The target is the multiple antibiotic resistance operon transcription repressor MarR from Faecalicoccus.

Target sequence: MENRNAKILIGLSRNVHALHRQTAQLLLKHHITLSQFGVLEVLYSKGDLRIGEVQDKILSSTGTMPTILKNLERRQYIQKMVDPQDKRATKLHLLDKGKDLVEKVLPENLKQIEQYCSHLSEDEKEELIHLLKKLGGK

Starting nanobody, numbered sequentially rather than by an antibody scheme: QVQLQESGGGLVQAGGSLRLSCAASGSISSSNTVGWYRQAPGKQREFVAISMGDLIYYAGSVKGRFTISRDNAKNTVYLQMNSLEPEDTAVYYCNVFKDGQDYWGQGTQVTVSA

All structures here are predicted, and every verdict on binding is computed from them rather than measured.

Trial 1 makes Y58H in the nanobody's CDR2, which is predicted to strengthen the association relative to the starting design. Histidine keeps the backbone hydrogen bond that tyrosine makes to target Y44. The differences lie elsewhere: binder Y57 now rests against target Y44, and binder F97 against target E114, so the benefit may come from a small adjustment in how the nanobody sits. This variant becomes the template, the best design so far, on which further mutations are made.

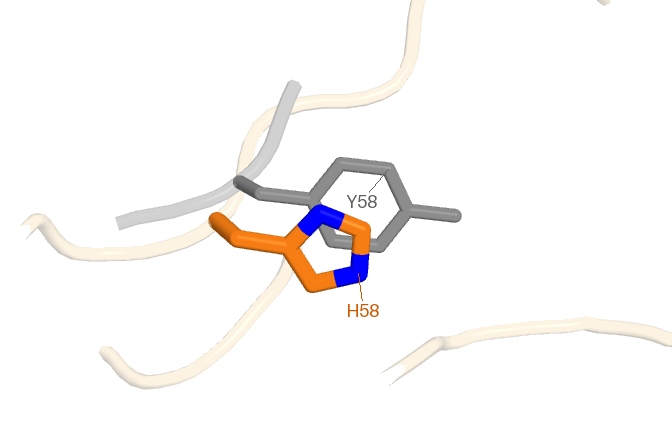
Y58H is shown with no target residue near enough to draw; in close-ups the old side chain is gray, the new one orange and any target residues blue. In every panel, a dashed line is a polar contact in that particular model; only those that persist from model to model count as bonds in the text.

Trial 2 combines S30D in CDR1 with F97Y and G100E in CDR3, and predicted affinity falls sharply. In the template, S30 grazes target E122, F97 lies against target K111 and E114, and the G100 backbone bonds to target Q115. The variant cannot be placed reliably on the target. Two new carboxylates near target glutamates could be repulsive, but the three mutations cannot be separated here.

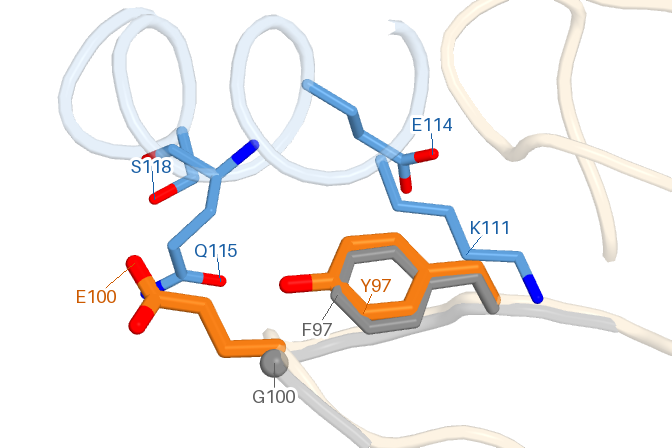
F97Y and G100E are laid onto the template's pose beside target K111, E114, Q115 and S118.

Trial 3 tests N32H in CDR1, and the computed verdict is detrimental. The asparagine hydrogen-bonds to target E114, whereas histidine only leans against it. The amide probably presents a donor to the carboxylate at a distance and angle that the ring cannot match, and N32 stays.

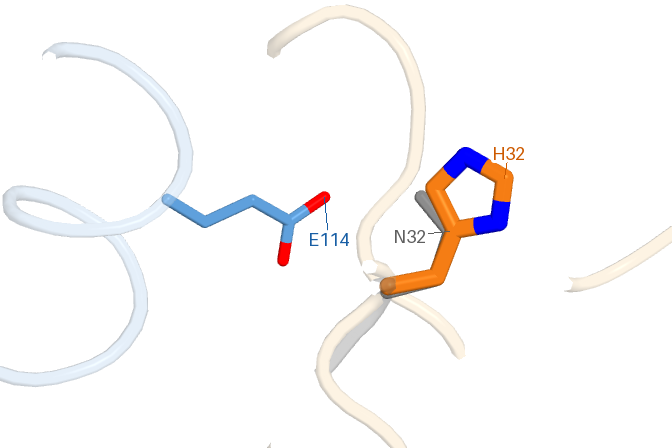
N32H is shown next to target E114.

Trial 4 changes the binder by F97L alone, and the modelled outcome is a steep decline in binding. The phenyl ring covers target K111 and E114, while the leucine variant has no dependable binding position. A branched side chain may fit this spot less well than a flat ring, though there are no new contacts to check that against. The template is kept.

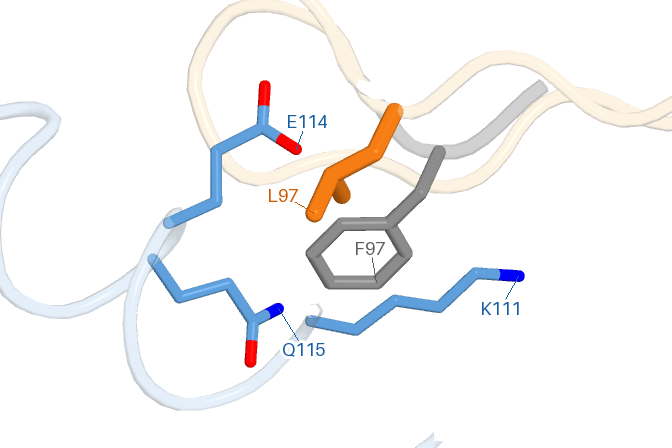
F97L is shown with target K111, E114 and Q115.

Trial 5 brings together Y57W in CDR2 and N95D and F97V in CDR3, which are predicted to weaken the association greatly. In the template, Y57 hydrogen-bonds to target E41 and nestles against target Y44, L106 and L110, while N95 bonds to target K111 and F97 lies against it. The variant disturbs both patches and yields no convincing complex, so no single mutation can be blamed. None is retained.

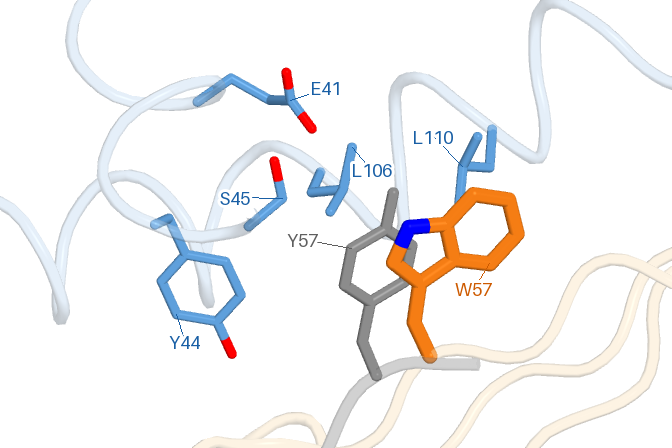
Y57W is shown among target E41, Y44, S45, L106 and L110.

Trial 6 introduces T33V in CDR1, the reversion H58Y, and D99T in CDR3, and predicted affinity rises. V33 gives up threonine's hydrogen bonds to target E114 and instead fits against target L110, K111 and E114, plausibly using the leucine and the aliphatic stems of the charged residues. Where D99 only brushes target Q115, T99 makes a backbone hydrogen bond to target E114. The binder's G100 backbone now bonds to that glutamate too, and its M52 reaches target I113. Position 58 keeps its backbone bond to target Y44.

Removing a negative charge may let CDR3 settle beside target E114, though the gain belongs to the three mutations as a set. All are carried into the new template.

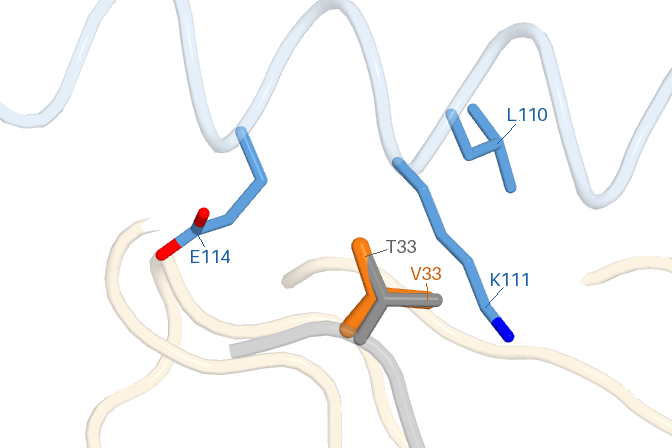
T33V is shown against target L110, K111 and E114.

Trial 7 tests S31N and N32F in CDR1 along with F97M, and the computed verdict is strongly detrimental. S31 hydrogen-bonds to both target E122 and K125, but N31 engages only E122. F32 loses the bond to target E114 and hardly reaches it, while M97 keeps the same packing partners as phenylalanine. The lost CDR1 bonds are a likely cause, in line with N32H, and the set is dropped.

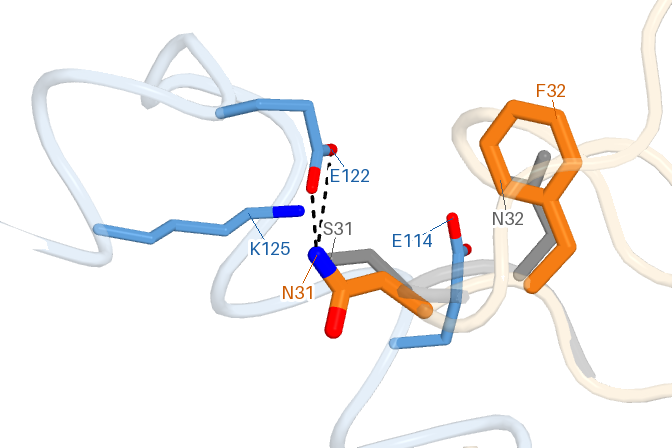
S31N and N32F are shown with target E114, E122 and K125.

Trial 8 makes S29A, Y58W and G100L, one in each CDR, and modelled binding declines steeply. A29 sits more firmly on target E122 than serine does, and W58 preserves the backbone bond to target Y44. L100 rests on target Q115, but the backbone bonds from binder positions 99 and 100 to target E114 both disappear. Glycine may permit a loop conformation that leucine cannot adopt. The template stands.

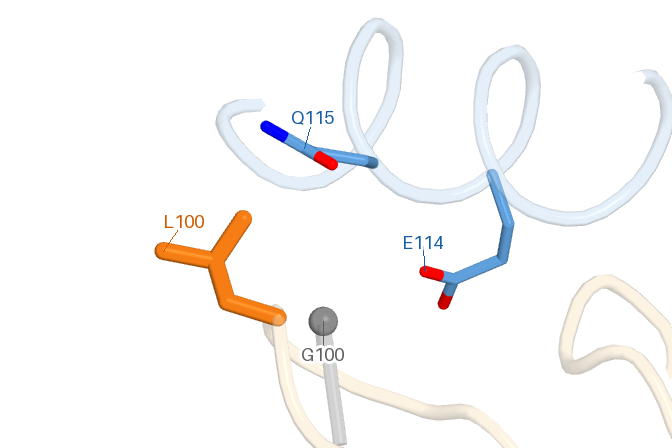
G100L is shown beside target E114 and Q115.

Trial 9 makes K98H in CDR3, which is predicted to leave the association essentially unaltered. Both residues only skim target E114, so there seems to be little interaction to lose or gain. K98 is retained.

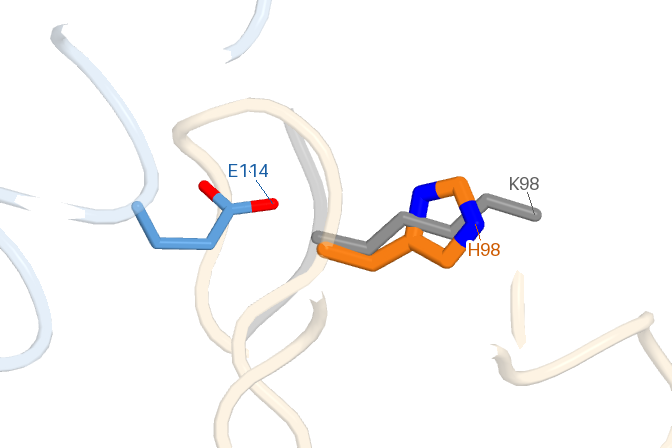
K98H is shown near target E114.

Trial 10 combines S31L, M52E and F97R, and predicted affinity drops far below the template's. No reliable complex emerges, so we can reason only from the old contacts. Leucine lacks the hydroxyl that suits S31 to target E122 and K125. In CDR2, glutamate puts a negative charge where methionine lies on target I113 and E114, and in CDR3 arginine brings a positive one beside target K111. Any of these could hurt, and none is kept.

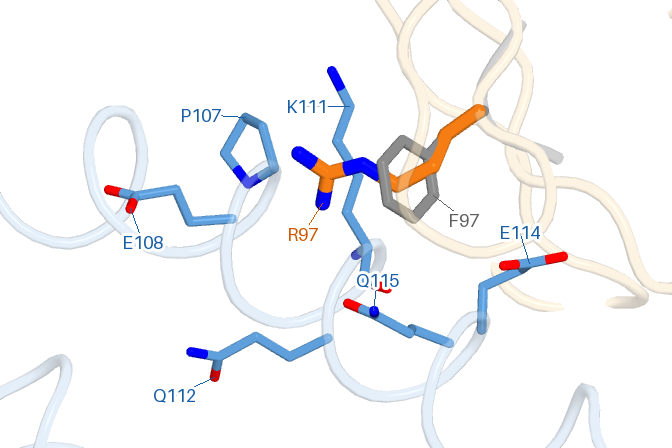
F97R is laid onto the template's pose among target P107, E108, K111, Q112, E114 and Q115.

Trial 11 tests S30D, S31T and G100I, and the computed verdict is heavily detrimental. The variant finds no trustworthy placement. S30 has no consistent contact in this template, but aspartate would add charge near target E122. Threonine's methyl could disturb the bonds from position 31 to target E122 and K125, and isoleucine could distort the backbone that bonds to target E114. These remain guesses, and the template is unchanged.

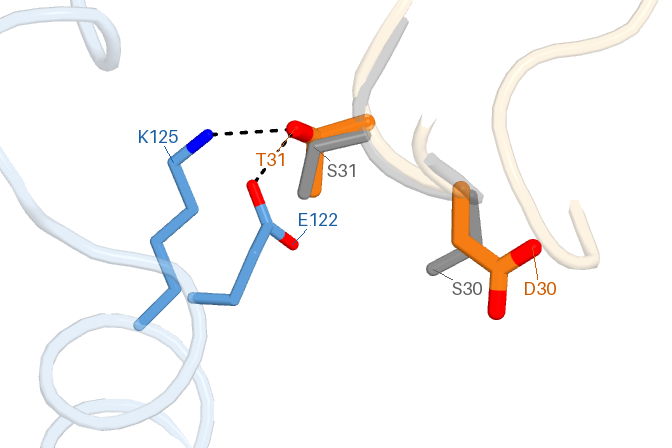
S31T and S30D are shown with target E122 and K125.

Trial 12 makes F97Y on its own, with no appreciable change in modelled binding. Tyrosine lies against target K111 and E114 as phenylalanine does, and its hydroxyl gains no partner. This points suspicion in trial 2 toward S30D or G100E, although the template there is different. F97 stays.

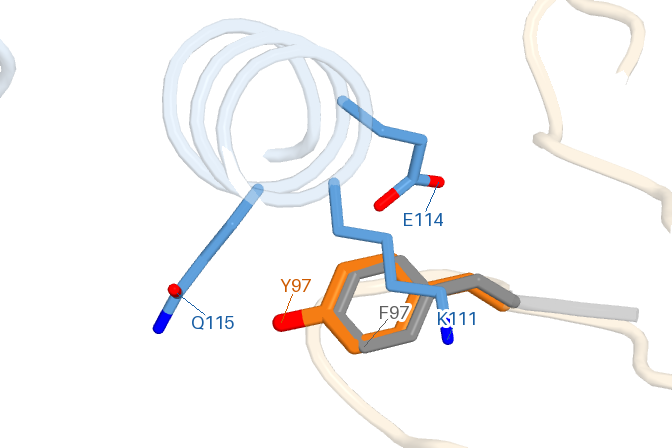
F97Y is shown with target K111, E114 and Q115.

Trial 13 introduces Y57T, F97W and T99V, which are predicted to weaken the association severely. T57 still touches target Y44 and L106 but loses target L110 and the hydrogen bond to target E41. W97 keeps its packing and adds hydrogen bonds to the target's K111 backbone and to E114, while V99 preserves the backbone bond to target E114. The visible losses are at binder position 57, though the bulk of tryptophan may carry its own cost. The set is discarded.

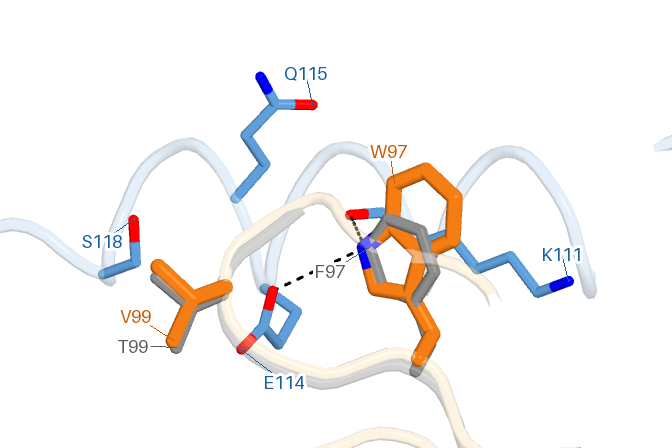
F97W and T99V are shown with target K111, E114, Q115 and S118.

Trial 14 combines Y57F, Y58V and F97A, and predicted affinity stays about level. F57 loses target E41 and Y44 but still covers target L106 and L110. V58 loses the backbone bond to target Y44, and A97 touches only target K111, against which binder D102 now also packs. Beside trial 13, this suggests that a ring spanning both leucines matters more than the tyrosine hydroxyl. The contacts do not explain why alanine is tolerated at 97 when leucine, on the earlier template, is not. The template is kept.

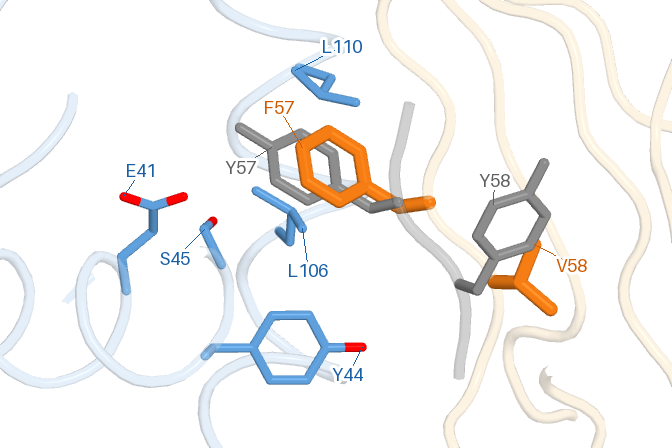
Y57F and Y58V are shown with target E41, Y44, S45, L106 and L110.

Trial 15 tests S29T, S31R and Y58L, and the computed verdict is strongly detrimental. Locally the contacts look attractive: T29 gains a hydrogen bond to target E122, R31 forms salt bridges with target E122 and E126, and L58 keeps the backbone bond to target Y44. However, serine's bond to target K125 is gone, as is the bond from binder G100 to target E114. Accommodating the long arginine might shift the nanobody, but that is not isolated here. Nothing is carried forward.

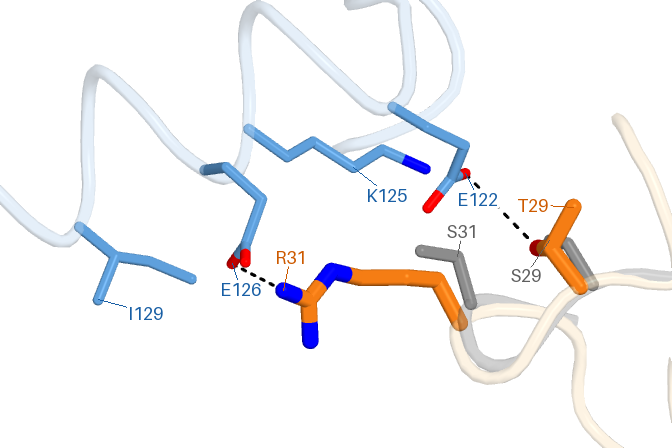
S31R and S29T are shown with target E122, K125, E126 and I129.

Trial 16 makes D102Y in CDR3, and modelled binding suffers a large decline. Aspartate forms a salt bridge with target K111. Tyrosine still hydrogen-bonds to the lysine and lies against it, but the charge pairing is lost, and so is the bond from binder N95 to the same residue. The carboxylate probably both balances the lysine and holds it in place for N95, and D102 stays.

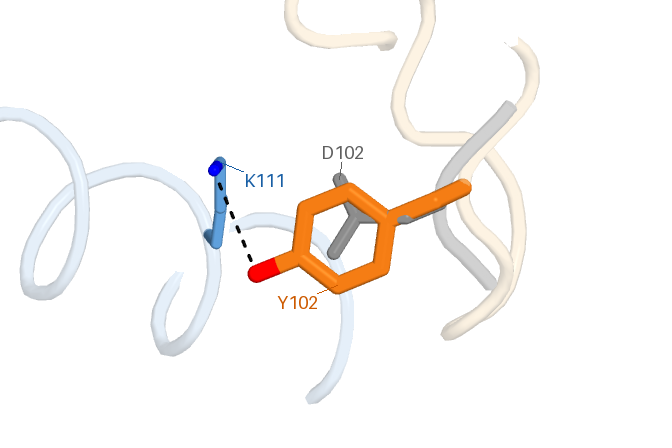
D102Y is shown beside target K111.

Trial 17 makes Y58R, which is not expected to alter the association appreciably. The hydrogen bond to target Y44 comes from the binder's backbone and survives the swap, which is presumably why so different a side chain is tolerated. Y58 is retained.

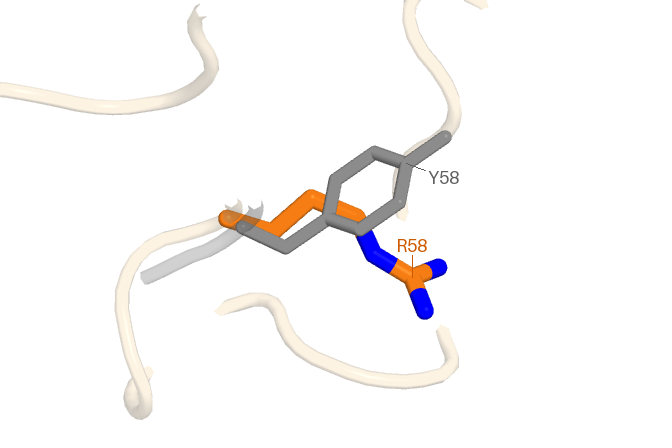
Y58R is shown with no target residue near enough to draw.

Trial 18 makes G53S in CDR2, and predicted affinity holds level. Neither glycine nor serine makes a lasting contact with the target, and the template stands.

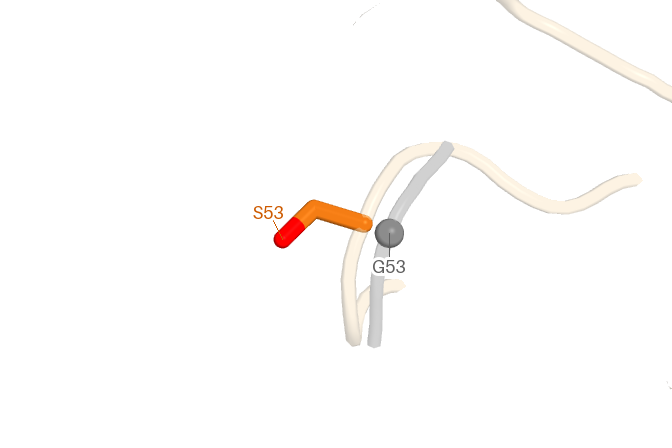
G53S is shown with no target residue near enough to draw.

The best design overall is the one from trial 6. With position 58 back to tyrosine, it differs from the start only by T33V and D99T. It is predicted to bind far better than the starting nanobody, with moderate confidence in the modelled interface.

Final sequence: QVQLQESGGGLVQAGGSLRLSCAASGSISSSNVVGWYRQAPGKQREFVAISMGDLIYYAGSVKGRFTISRDNAKNTVYLQMNSLEPEDTAVYYCNVFKTGQDYWGQGTQVTVSA

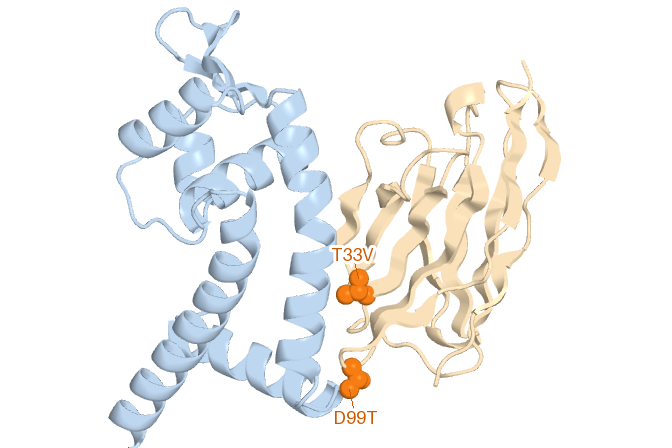
The whole final complex is shown with the target pale blue, the binder pale orange, and the side chains from T33V and D99T as orange spheres.

The predictions favor a binder organized around target K111 and E114. The lysine wants a carboxylate at binder position 102, supported by N95. The glutamate takes hydrogen bonds from binder N32 and from the backbone at 99 and 100, where a neutral residue followed by glycine appears to suit it. Beside these, binder V33 and M52 supply nonpolar packing, F47 and I50 cover target P107, and an aromatic ring at 57 spans target L106 and L110. A small polar serine at 31 links target E122 and K125.

Binder positions 53, 58 and 98 show some freedom, while 97 takes phenylalanine or tyrosine and is otherwise hard to anticipate. The clearest things to avoid are losing the charge at 102 or the hydrogen bond at 32. On the weaker evidence of combined mutations, the predictions also disfavor replacing G100, enlarging S31, shrinking the ring at 57 to a small side chain, and adding acidic residues near the target's glutamates.